# Fitting a minibinder to a flavin reductase-like protein

The target is a flavin reductase-like domain-containing protein from Actinomycetes, possibly a single domain of it. Its binding site combines helices, loops and a short stretch of strand. A 76-residue minibinder meets it with helix 1, helix 3 and a C-terminal tail.

Target sequence: MDITALDPALAYKVLVGAVQPRPIAWVSTAAPDGTANLAPFSFFTVASREPATVLVSIGPKADGGVKDTLANVRATGDFVVNIASFDHHLAVSTSAATVAPEIDEFELAELTRVDSDVVRAPRVAEARLSIECRLFEEHQIGTDTVVYGTVLRVHAAEGVLDDTLRVDNDVLNPLGRLAGPWFAGPLTAIPEGWQAESTVTRG

Starting binder: NIVKHLIRALEYILEKLKDETDEVSEEIKEIIRELMEELRKAGGNASKEERKEFREKFVEIKVLVAELLGDFFDYF

Nothing here is measured in a lab: the structures are predicted, and each effect is called from the model's score for the interface. Every design changes the running best binder, initially the starting sequence.

## The tail and the salt bridges of helix 3

Problem: What does p.Arg51Lys/p.Phe76Tyr do, in helix 3 and at the tail's tip?

Solution: Predicted affinity falls sharply, and both changes are dropped. Arg51 forms a salt bridge with target Glu110, which Lys51 only grazes. Phe76 sits in a largely hydrophobic target pocket that includes Ile24, Pro40, Phe41, Val92 and Phe183. Tyr76 loses these partners, and neighbouring binder Tyr75 loses its contacts too. The hydroxyl may suit the pocket poorly, but either change could be responsible.

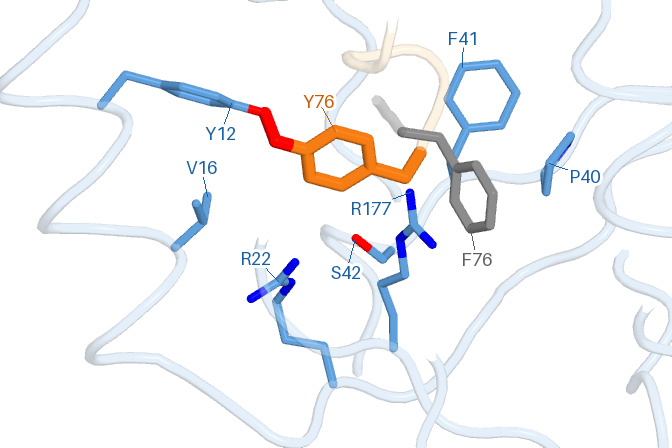
The p.Phe76Tyr change, with the old side chain gray, the new one orange and target residues including Pro40, Phe41, Ser42 and Arg177 blue. In every panel, a dashed line is a polar contact in that particular model; the description keeps to bonds found in a majority of the models.

Problem: What if two tail rings trade places, in p.Phe73Tyr/p.Tyr75Phe?

Solution: Computed binding goes up, making this the running best. Phe73 lies against target Pro60 and Ala62, whereas Tyr73 rests on target Ala9 and Tyr12 and hydrogen-bonds to the Ala9 backbone. Phe75 stays on target Gly180 and Pro181 but gives up a backbone hydrogen bond to target Tyr12. A hydroxyl may be more useful at position 73, though neither change is tested alone.

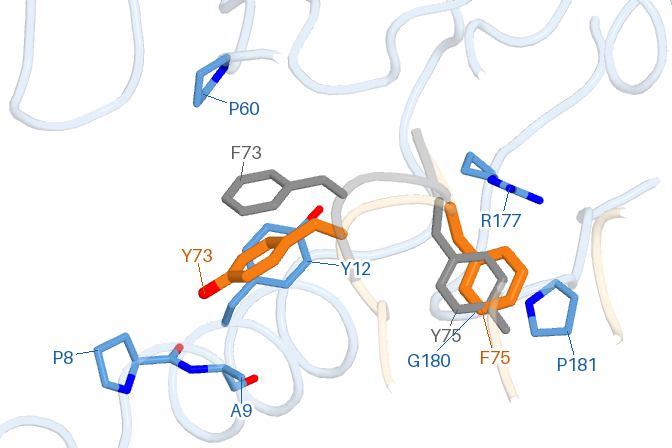
The p.Phe73Tyr/p.Tyr75Phe changes with target Ala9, Tyr12, Gly180 and Pro181.

Problem: How does p.Arg55Lys fare in helix 3?

Solution: Predicted affinity is about the same, so Arg55 stays. Both side chains lie across target Leu90 and Thr94 and form a salt bridge with Glu110, although lysine packs less against that glutamate. A long, positive side chain seems sufficient.

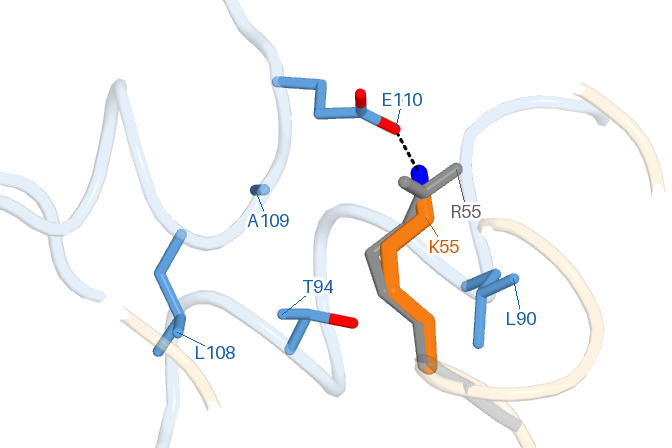
The p.Arg55Lys change beside target Leu90, Thr94 and Glu110.

## The helical faces and the base of the tail

Problem: What comes of p.Arg8His in helix 1?

Solution: Computed binding holds steady, and Arg8 is retained. Its salt bridge with target Glu102 becomes a hydrogen bond from histidine, while contact with target Ile103 persists. One polar interaction apparently substitutes for the other.

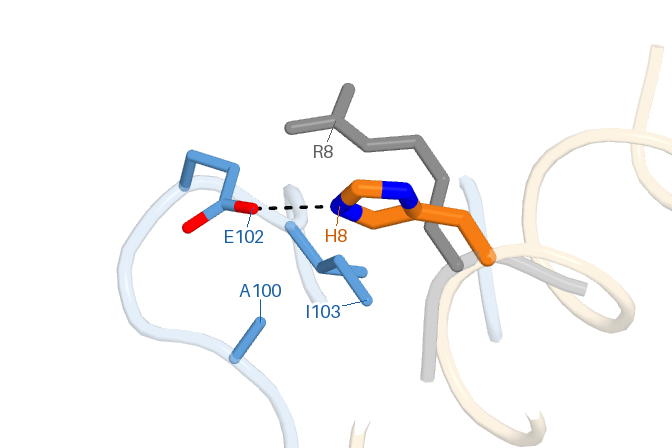
The p.Arg8His change near target Ala100, Glu102 and Ile103.

Problem: What does a larger ring do at the tail's base, in p.Phe72Trp?

Solution: The design is level by the score and is set aside. Phe72 touches target Tyr12, Lys13, Val16, Ala179 and Gly180. Tryptophan loses the first and third of these, so its extra bulk seems to offer no advantage.

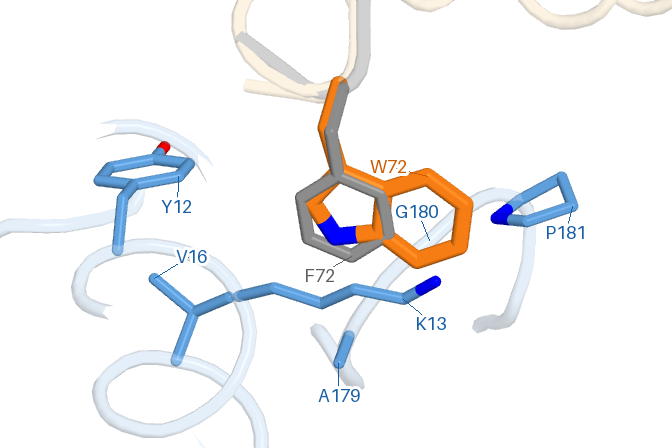
The p.Phe72Trp change among target Tyr12, Lys13, Val16 and Ala179.

Problem: How does helix 3 respond to p.Lys52Phe?

Solution: This is a poorer predicted binder, so Lys52 remains. Lysine only brushes target Leu90, while phenylalanine packs against it. That hydrophobic pairing looks reasonable, and the contacts do not explain the decline.

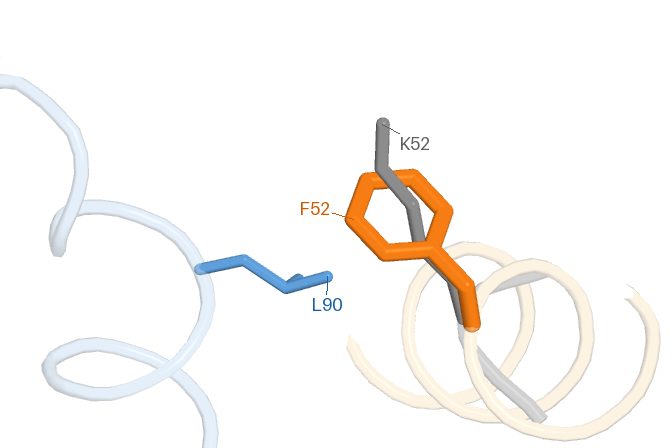
The p.Lys52Phe change next to target Leu90.

Problem: What about p.Val63Tyr, farther along helix 3?

Solution: Computed binding goes down, and Val63 stays. Both residues touch target Pro181. With tyrosine, binder Lys62 gains a hydrogen bond to the target's Thr94 backbone, but the tail's Phe75 and Phe76 lose packing against target Pro181 and Ser42, respectively. The larger ring may crowd the tail.

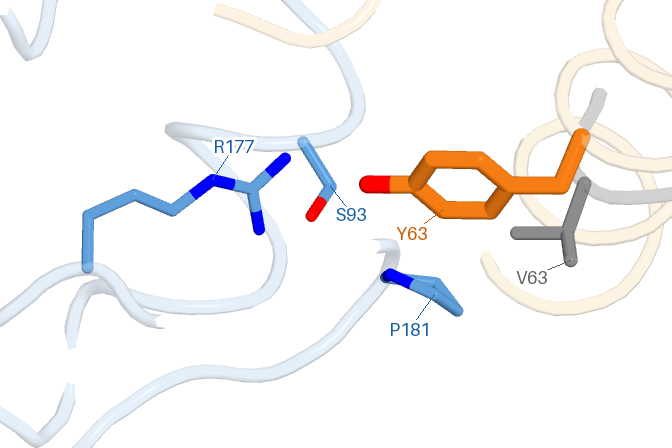
The p.Val63Tyr change with target Ser93, Arg177 and Pro181.

Problem: What happens with an isomer in helix 1, p.Leu6Ile?

Solution: Predicted affinity falls, so Leu6 is kept. Leucine rests against target Leu108, which isoleucine scarcely reaches. Both are hydrophobic, so the likely difference is shape: isoleucine branches closer to the backbone.

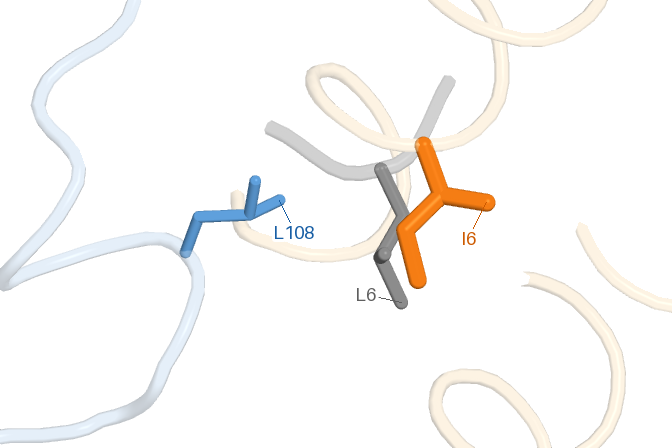
The p.Leu6Ile change opposite target Leu108.

Problem: How does p.Arg55Leu, a hydrophobic change in helix 3, compare?

Solution: It is inferior by the score and is discarded. Leucine still touches target Leu90 but loses Thr94 and the Glu110 salt bridge, while binder Phe76 loses packing against target Ser42. Since lysine is tolerated, reach and positive charge probably matter here.

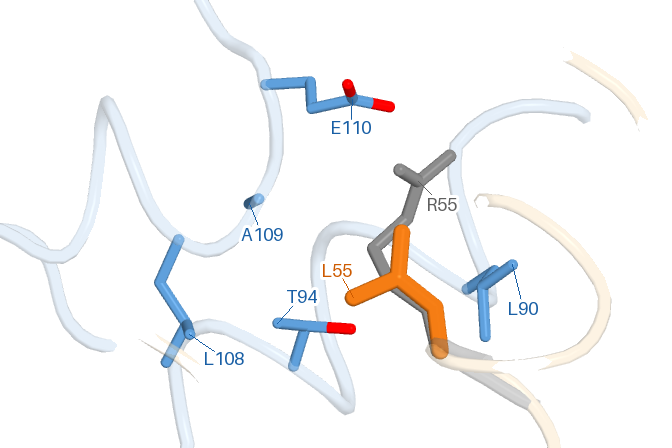
The p.Arg55Leu change facing target Leu90, Thr94 and Glu110.

## The tail together with the helices

Problem: What follows from p.Ile2Arg/p.Phe75Thr/p.Phe76His, in helix 1 and the tail?

Solution: Computed binding is roughly unchanged, and the running best stands. Arg2 has less contact with target Glu110 than isoleucine does. Thr75 leaves target Gly180 and Pro181, and His76 gives up the pocket, making just a backbone hydrogen bond with target Ser42. Binder Lys52 and Tyr73 gain contact with target Leu90 and Pro181, respectively, but that hardly explains why such losses are tolerated.

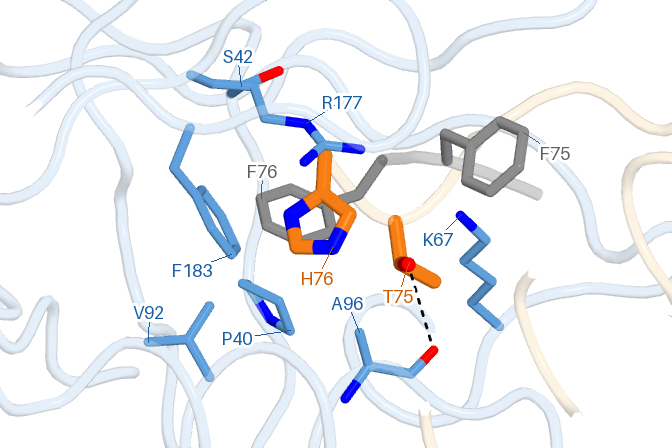
The p.Phe75Thr/p.Phe76His changes with target Pro40, Ser42, Lys67 and Arg177.

Problem: What is the effect of a longer acid in the tail, p.Asp74Glu?

Solution: The design is expected to be a stronger binder and becomes the running best. Aspartate hardly meets target Thr98, whereas glutamate hydrogen-bonds to it. The extra methylene plausibly supplies the reach, though the bond need not be the cause of the gain.

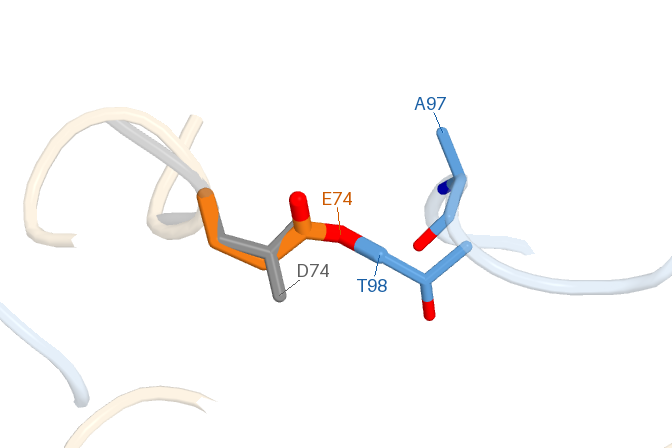
The p.Asp74Glu change beside target Ala97 and Thr98.

Problem: Where does p.Asn1Gly/p.Arg55Leu/p.Asp71Glu lead, spanning the N-terminus, helix 3 and the tail?

Solution: Computed binding goes down steeply, and none of these changes is kept. Leu55 again loses target Thr94 and the Glu110 salt bridge, which probably contributes. Binder positions 1 and 71 have no stable target partner before or after, so the contacts leave the size of the drop unexplained.

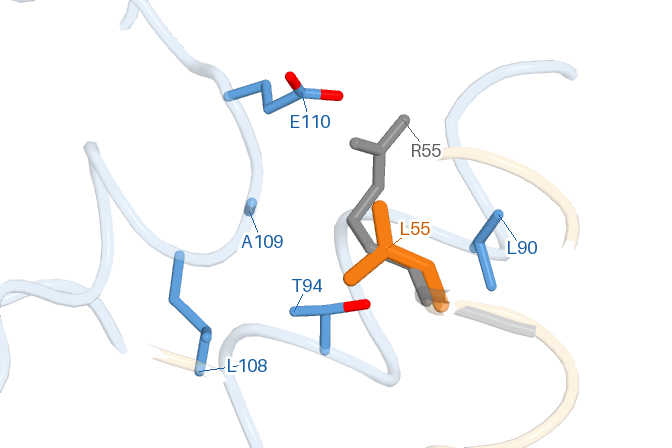
The p.Arg55Leu change with target Leu90, Thr94, Leu108 and Glu110.

Problem: How does p.Lys62Ile/p.Phe75Glu/p.Phe76Met fare, in helix 3 and the tail?

Solution: It is expected to be a weaker binder and is dropped. Ile62 trades a hydrogen bond to the target's Ser93 backbone for contact with Ala97. Glu75 leaves target Gly180 and Pro181, gaining hydrogen bonds and a salt bridge with target Lys67, but approaches the target's negative Asp144. Met76 stays in the pocket without touching target Ile24 or Phe41, and loses the backbone hydrogen bonds to Ser42 and Arg177. Repulsion and looser packing may both contribute, but the changes cannot be separated.

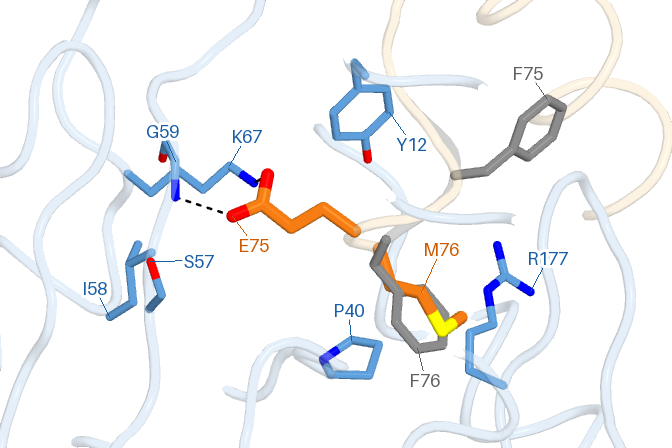
The p.Phe75Glu/p.Phe76Met changes among target Tyr12, Pro40, Gly59, Lys67 and Arg177.

## Helix 1 and the target's Thr98 loop

Problem: What does p.Ile2Met/p.Lys4Glu/p.His5Leu do at the start of helix 1?

Solution: Predicted affinity rises, giving a new running best. Met2 keeps contact with target Glu110 and adds Leu108. Leu5 exchanges histidine's hydrogen bond to target Glu107 for packing against Ile103, Glu107 and Leu108, while the backbone of binder Asn1 now bonds to that glutamate. Position 4 has no lasting target contact either way. Fuller coverage of this hydrophobic patch is a plausible reason, though no single change can take the credit.

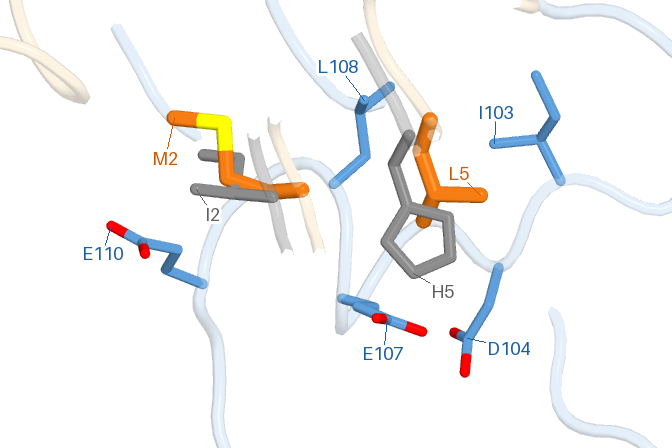
The p.Ile2Met/p.His5Leu changes against target Ile103, Glu107, Leu108 and Glu110.

Problem: What happens when p.Lys16Gln removes a charge later in helix 1?

Solution: The design is comparable by the score, and Lys16 stays. Neither side chain consistently touches the target, which probably accounts for the tie.

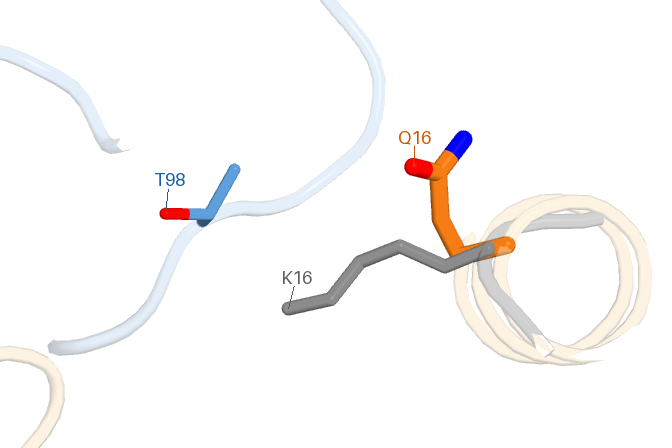
The p.Lys16Gln change shown with target Thr98.

Problem: How does the tail take a short, neutral residue, in p.Glu74Thr?

Solution: Predicted affinity is essentially unchanged, and Glu74 is retained. Threonine loses both the hydrogen bond and the packing with target Thr98. That bond alone therefore seems insufficient to explain glutamate's advantage over aspartate.

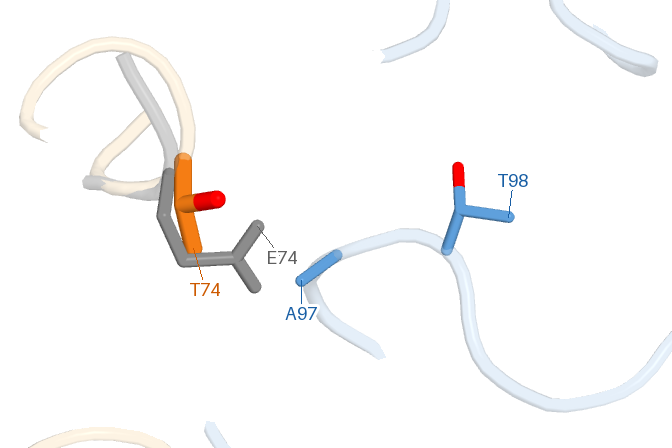
The p.Glu74Thr change near target Ala97 and Thr98.

## The whole interface

The overall best design carries p.Ile2Met/p.Lys4Glu/p.His5Leu/p.Phe73Tyr/p.Asp74Glu/p.Tyr75Phe. It is a far better predicted binder than the start, with a confidently modelled interface.

Final binder: NMVELLIRALEYILEKLKDETDEVSEEIKEIIRELMEELRKAGGNASKEERKEFREKFVEIKVLVAELLGDFYEFF

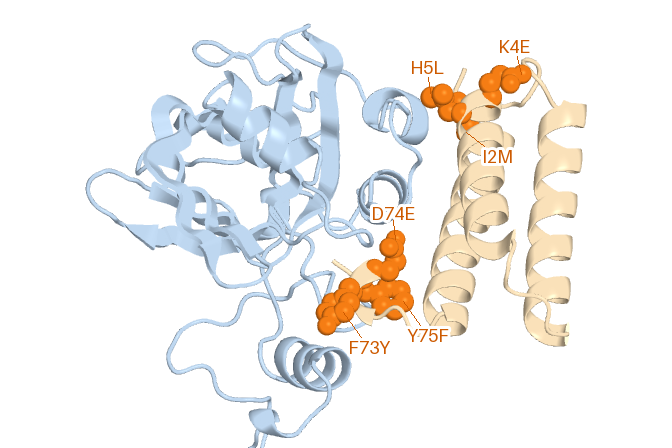
The final complex, with the target pale blue, the binder pale orange and side chains that differ from the start as orange spheres.

On binder helix 1, the predictions favor hydrophobic side chains around target Leu108: Met2 and Leu5, introduced together, and leucine over isoleucine at position 6. On helix 3, they favor a long, positive residue at 55, which joins Arg51 in pairing with target Glu110. They disfavor leucine at 55, phenylalanine at 52 and tyrosine in place of the compact Val63.

In the binder's tail, they favor Tyr73 paired with Phe75, and glutamate over aspartate at 74, where threonine also serves. Either ring tried at 72 is acceptable. Phe76 fills the target's pocket most fully and is the safest predicted choice, although one combined design replaces it at no apparent cost.